# Reading the interface between a minibinder and SpoVG

The surface that this binder covered on SpoVG, a bacterial septation protein, was a stretch of β-strands and the loops beside them. Aromatic side chains lay along the strands, among polar groups and charges of both signs. The binder, a helical protein of 86 residues, met this surface mainly with its second and fourth helices.

Target sequence: MQITDVRIQIIKSPRNKLMAFASLTIDDALVIKDFQIFSATSGCFVGMPSRKMPDGTWRETVFAISTELSEQIKQTILRAYEDEINKPENRPDHNP

Starting binder sequence: QNEEEKKSRIVISEILEILKGDEFLVIGFKDVAIENIGNLKALRGFKELIIKARKSKRILKSIFRQLIMDEESIEDVTKREMKKLN

In silico complex, binder last:
């Protein structure tokens, strides 16, 4: 299976460590939405799509079983996110 | 003072040792740890929670999402999640 597209939606006014959402297209056929990109002091990291349960706990709705796929997903998303935030129109102090 | 901060850093290191091997948990905890240096009682309580939950990656990831997405304190998450584990 191959990741055939990645899309980043930057959150304009983040209220917490969540900076953006990502979607992946698999084999030009399946879209998985709501991957999360979090900001941390040591850099950004990726959360798998998750749902908050009525009891306040969180459950992942999608996850990779293999380490290889998990790393591929994370690196693909982080690379796309870094590219997206470095576009001139998306930099905080840049005004076109 | 500095003694509570030193003890906090020791507890933080002990928690990191339990979490090592999972990038989501380690990175997610580091910022929480910084925010709680000097709150030794809260960190010790949280360590007890992490020890009890250590065999379930699903529970651990839920705990950290409550901290970073719902912005709950480590005290509140510890109290609530310890009830569920007891």
């Amino acid at each position: 299976m191959q990741i055939t597209d990645v899309r980043i939606q930057i959150i304009k006014s983040p209220r917490n460590k969540l900076m953006a959402f990502a979607s992946l297209t698999i084999d030009d056929a399946l879209v998985i939405k709501d991957f999360q990109i979090f900001s941390a002091t040591s850099g950004c990291f990726v959360g798998m799509p998750s749902r908050k349960m009525p009891d306040g706990t969180w459950r992942e709705t999608v996850f990779a079983i293999s380490t290889e796929l998990s790393e591929q997903i994370k690196q693909t998303i982080l690379r796309a996110y870094e590219d997206e935030i470095n576009k001139p129109e998306n930099r905080p102090d840049h005004n076109p | 003072q500095n003694e509570e901060e030193k003890k906090s850093r020791i507890v933080i290191s002990e928690i990191l040792e339990i979490l090592k091997g999972d990038e989501f948990l380690v990175i997610g905890f580091k910022d929480v740890a910084i925010e709680n240096i000097g709150n030794l009682k809260a960190l010790r309580g949280f360590k007890e929670l992490i020890i009890k939950a250590r065999k379930s990656k699903r529970i651990l990831k839920s705990i950290f999402r409550q901290l970073i997405m719902d912005e709950e304190s480590i005290e509140d998450v510890t109290k609530r999640e310890m009830k569920k584990l007891n």

Every structure and outcome described here came from prediction, and none from experiment. Each mutant was made from the running best and compared with it, beginning with the starting design.

## Helix 4 along the strands

The first mutant combined two swaps in helix 4, K61H and R65V, and its predicted effect was strongly negative. In the starting design, binder K61 and R65 both formed salt bridges with target E60. R65 also lay against the target's S50 and W58, and hydrogen bonded to its Q36, S50 and the backbone of M48.

The mutant could not be placed reliably on the target, so it offered no new contacts to inspect. Histidine is mostly uncharged at neutral pH and valine has little of arginine's reach, so either swap could have contributed. Neither was kept.

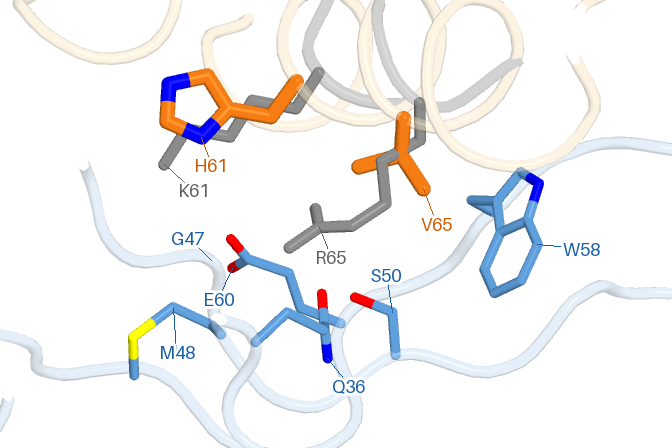
K61H and R65V near target Q36, M48, S50, W58 and E60, with old side chains in gray, new ones in orange and target residues in blue. In every panel, a dashed line is a polar contact in that particular model; the discussion ignores those that don't recur across predictions.

With Q66E, also in helix 4, the modelled interaction stayed about the same. The glutamine had only grazed target G56, T57 and W58, and the glutamate did likewise, which probably left the new charge little to act on. A few contacts shifted elsewhere, including the loss of a salt bridge between binder E35 and target K17. The starting design remained the running best.

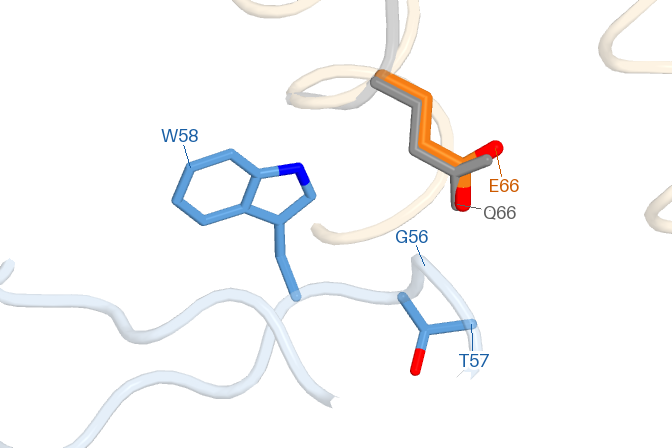
Q66E beside target G56, T57 and W58.

Further along the helix, D70V made the modelled interaction much weaker. The binder's aspartate had rested against target K52 and W58, forming a salt bridge with the lysine and a hydrogen bond with the tryptophan. Valine's side chain can form neither, and it found no lasting contact with the target.

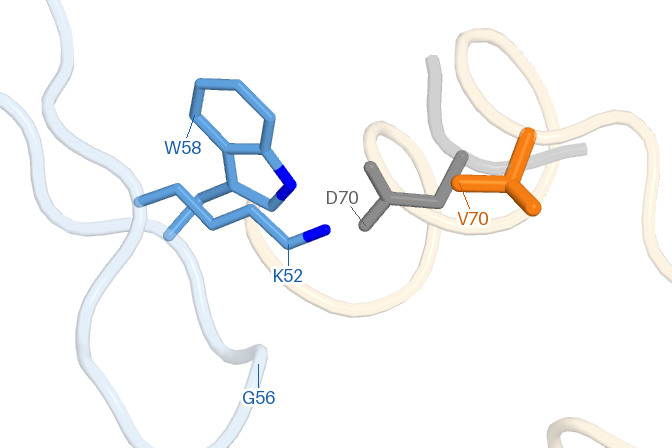
D70V with target K52, G56 and W58.

The predicted effect of D70A was negative, though less so than that of valine. Alanine also failed to hold any contact with the target. Because it is small and sits comfortably in helices, the result suggested that losing the aspartate's interactions was costly in itself, apart from any crowding or strain. D70 stayed.

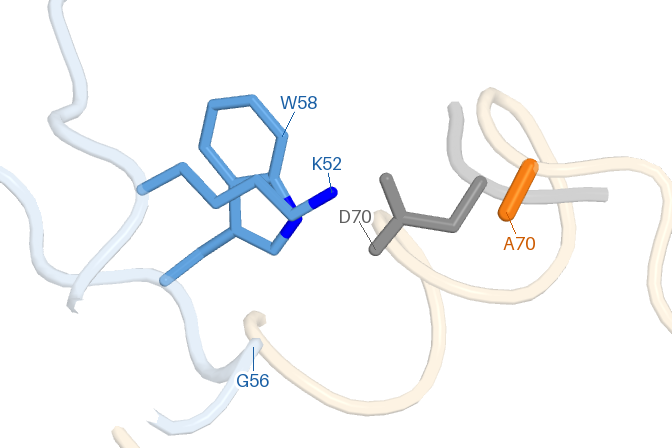
D70A with target K52, G56 and W58.

## Helix 2, the phenylalanines and the nearby loops

In helix 2, E35Y weakened the modelled interaction. The glutamate had paired with target K17, whereas the tyrosine settled on no target residue. Binder D31 also shifted its packing from target T41 to K17. The lost salt bridge may have contributed, but it had also vanished in the Q66E mutant at no evident cost, so the contacts did not fully explain this result.

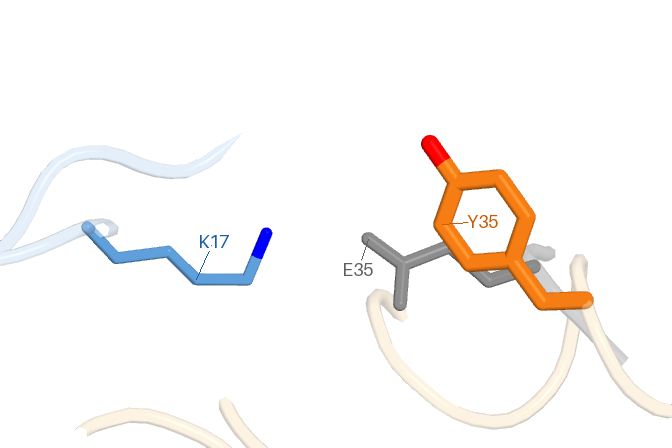
E35Y and target K17.

The next mutant paired F24R in helix 2 with D70T in helix 4, and the modelled interaction became far weaker. Binder F24 had nestled against target F38, F45 and G47, a largely nonpolar patch suited to an aromatic ring. No dependable arrangement of the mutant complex emerged. Arginine would bring a charge to that patch, while threonine would remove the charge facing target K52, and the damage could not be divided between them.

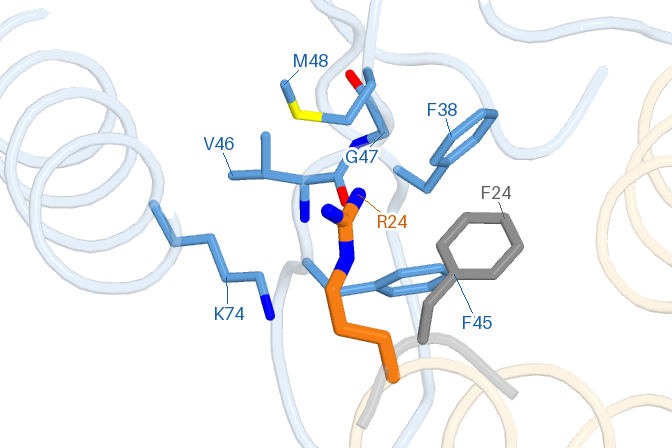
F24R, with the mutant laid onto the earlier design's pose, among target F38, F45, V46, G47, M48 and K74.

D31P, in helix 2, had a negative predicted effect. The aspartate had formed a salt bridge with target K17, leaned on the target loop at A40 and T41, and hydrogen bonded to both the side chain and backbone of T41. Proline merely rested against K17. It also tends to disrupt helices, so both the missing polar contacts and backbone strain were plausible causes.

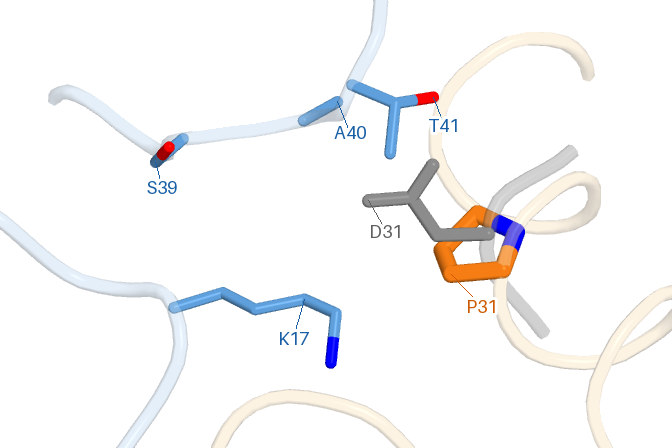
D31P beside target K17, S39, A40 and T41.

The modelled interaction also got weaker with D31N. Asparagine touched target K17 and A40, but the salt bridge and the hydrogen bonds to T41 were gone. Since asparagine is close to aspartate in size and shape, the comparison pointed to the charged carboxylate as the useful feature: it can attract a lysine while accepting hydrogen bonds from a loop. None of these swaps was carried forward.

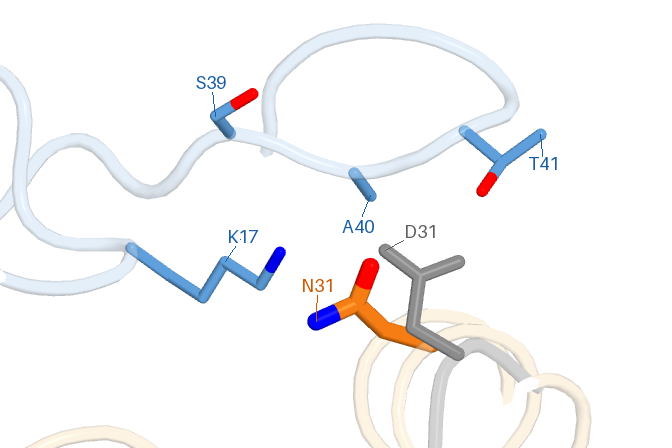
D31N beside target K17, S39, A40 and T41.

## Charged residues around the aromatic surface

Back in helix 4, the predicted effect of D70E was roughly neutral. Glutamate preserved the salt bridge to target K52 and the hydrogen bond to target W58, although it no longer packed closely against them. The site apparently tolerated a longer side chain that still ended in a carboxylate. The running best kept its aspartate.

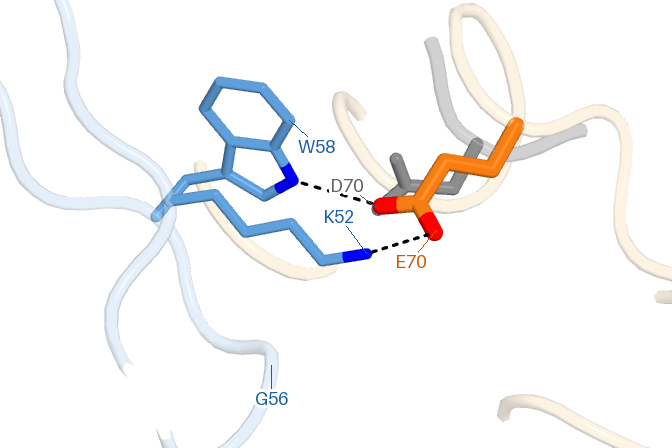
D70E with target K52, G56 and W58.

Together, E23D and V32I in helix 2 made the modelled interaction stronger, and this mutant became the running best. Like the glutamate before it, binder D23 formed a salt bridge with target K74 while lying near the like charge of target E71. Neither valine nor isoleucine at binder position 32 kept in contact with the target. Elsewhere, binder M69 gained packing against target L18, and binder E35 lost its pairing with target K17. These changes gave no clear reason for the gain, and neither swap could be credited alone.

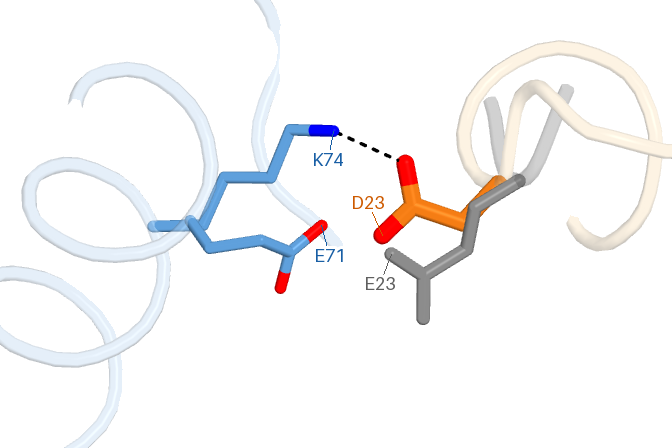
E23D near target E71 and K74.

On that background, D70L had a strongly negative predicted effect. Leucine only brushed target K52, giving up the aspartate's salt bridge there and its hydrogen bond to target W58. A nearby tryptophan can make a hydrophobic swap look attractive, but the leucine gained no packing on the ring to offset those losses.

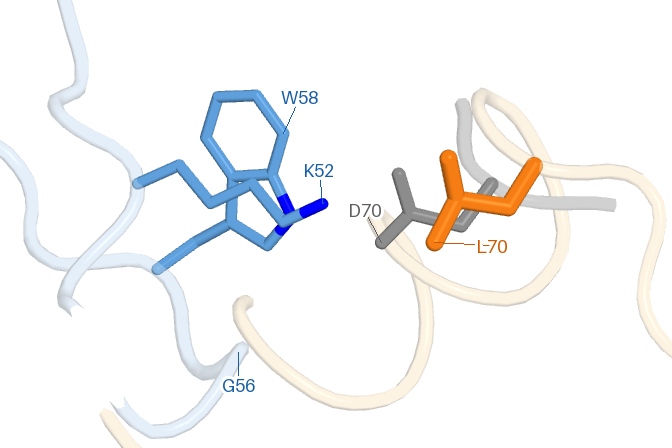
D70L with target K52, G56 and W58.

K61E, in helix 4, left the modelled interaction much weaker. The lysine's salt bridge with target E60 gave way to two negative charges close together. Binder R65 lost its own salt bridge to E60, and binder R58 stopped packing against target R59. Repulsion at one position therefore seemed to unsettle the neighbouring turns of the helix, and K61 was retained.

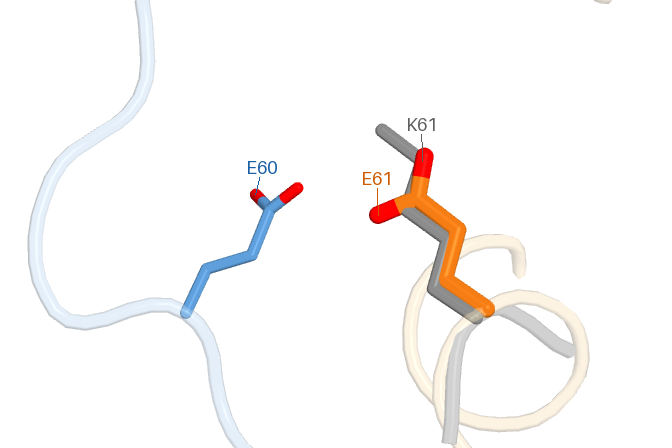
K61E and target E60.

A turn away, R58D left the modelled interaction essentially unchanged. The binder's arginine had lain against target R59, which provided packing but brought positive charges together. Aspartate gave up both and only skimmed target W58. Lost packing and relieved repulsion may have cancelled, and the swap was not kept.

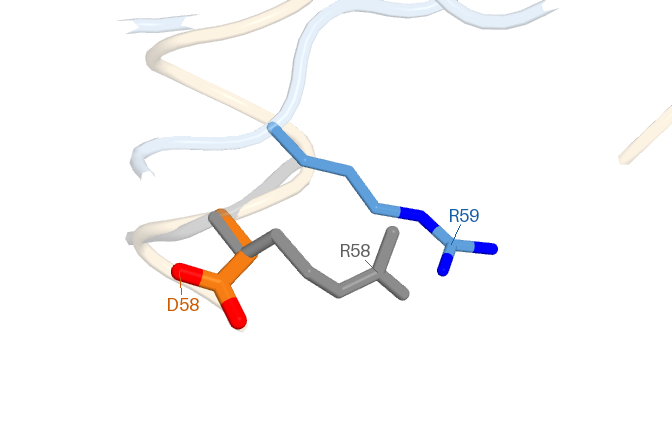
R58D and target R59.

For E71R, in the binder loop after helix 4, the predicted effect was about neutral. Arginine maintained the glutamate's packing against target N16 and added a hydrogen bond to the backbone of target R15, while binder M69 lost touch with target L18. A hydrogen bond between loops may be worth little when water can supply one instead. The running best did not change.

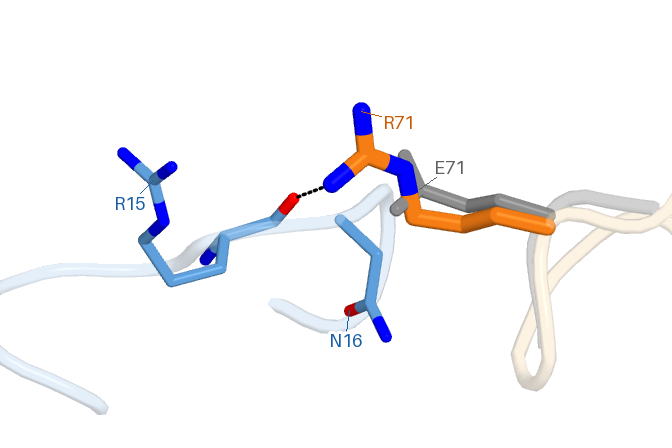
E71R beside target R15 and N16.

## Around target F38, W58 and F45

R65Y, in helix 4, had a positive predicted effect and was carried forward. Tyrosine preserved the arginine's hydrogen bonds to target Q36 and the M48 backbone, along with its packing against target S50 and W58. It gave up the salt bridge to target E60 and the hydrogen bond to S50, but added packing against target Q36 and F38. The likely advantage was a ring that suited the aromatic surroundings while carrying a hydroxyl far enough to reach polar partners.

The surrounding contacts also changed. Binder F64 came against target F38, binder F24 traded F38 for target V46, and binder E35 regained its salt bridge with target K17. Binder M69 and E71 lost their contacts with target N16.

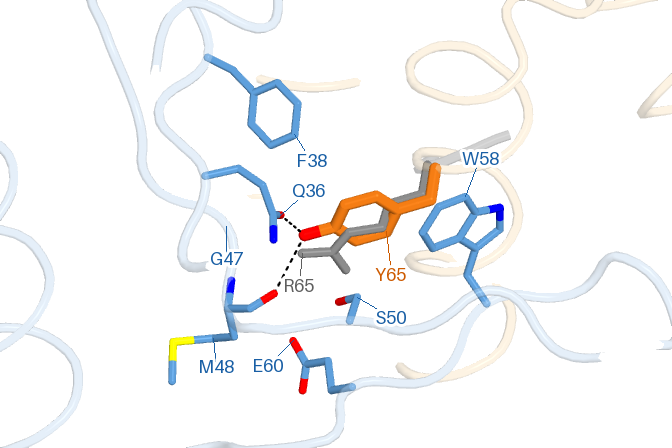
R65Y among target Q36, F38, M48, S50, W58 and E60.

With D70I, the modelled interaction became far weaker. Isoleucine scarcely reached target K52 and made none of the aspartate's polar contacts. Binder Y65 gained a hydrogen bond to target E60 and binder I68 met target F45, but the recently gained contacts of binder F24, E35 and F64 disappeared. As with alanine, valine and leucine, the missing carboxylate was the simplest explanation, and D70 stayed.

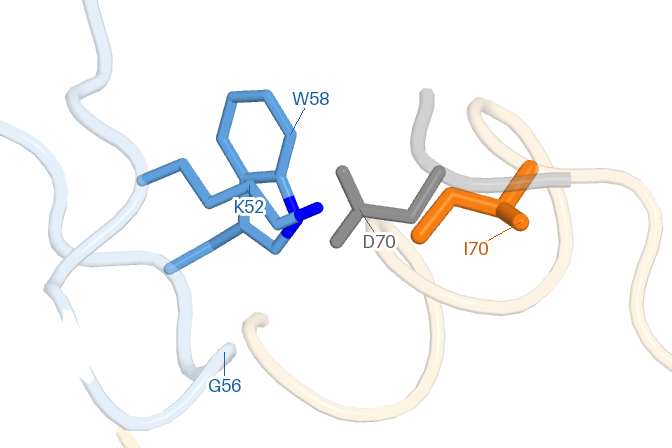
D70I with target K52, G56 and W58.

I27K, in helix 2, strengthened the modelled interaction and joined the running best. Lysine lay against target F45, as isoleucine had, and binder D31 gained packing against target K17. Lysine's hydrocarbon stem can cover a ring while its charged tip stays in water, which may have suited a partly exposed position. It formed no new salt bridge, however, and the contacts explained the gain only in part.

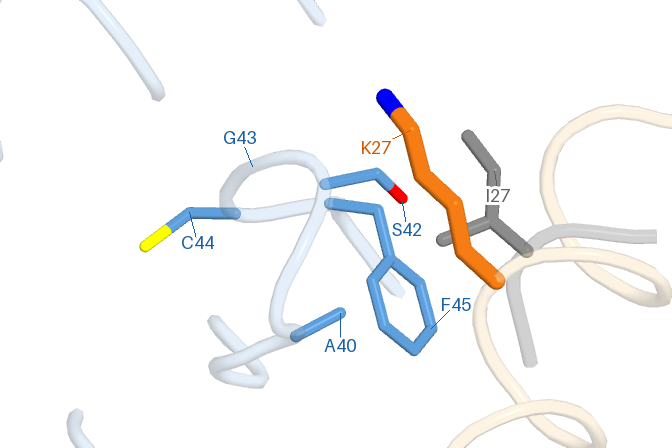
I27K beside target A40, S42, G43, C44 and F45.

## The interface as a whole

The best design overall carried E23D, I27K, V32I and R65Y. Its modelled interaction was much stronger than that of the starting design, and its interface was predicted with confidence.

Final binder sequence: QNEEEKKSRIVISEILEILKGDDFLVKGFKDIAIENIGNLKALRGFKELIIKARKSKRILKSIFYQLIMDEESIEDVTKREMKKLN

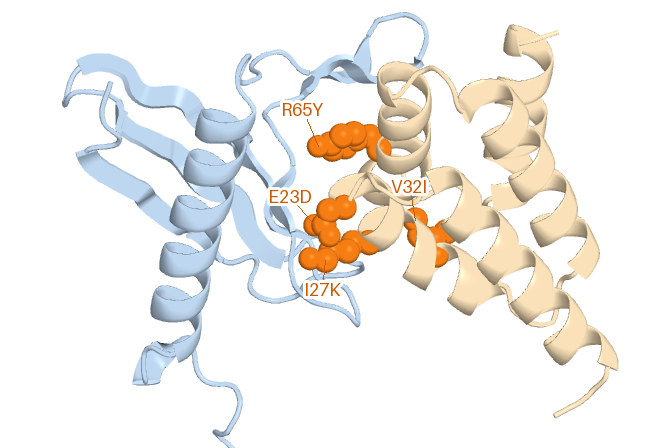
The whole final complex, with the target in pale blue, the binder in pale orange and the side chains that differ from the start as orange spheres.

On the target's aromatic surface, the predictions favored rings and other nonpolar packing. Tyrosine was preferred at binder position 65, where it met target F38 and W58 while hydrogen bonding to Q36 and the M48 backbone. Binder F24, F64, I68 and M69 supplied further packing, although none was varied alone. At binder position 27, lysine was favored over isoleucine against target F45, while D23 and I32 were supported only as a pair.

Around that surface, the predictions favored matched charges: a carboxylate at binder position 70 for target K52 and W58, aspartate at 31 for target K17 and T41, and lysine at 61 for target E60. Binder positions 58, 66 and 71 tolerated the charge changes tried. The choices to avoid, by these predictions, were a nonpolar side chain at 70, an acid at 61, asparagine or proline at 31, and tyrosine in place of the glutamate at 35.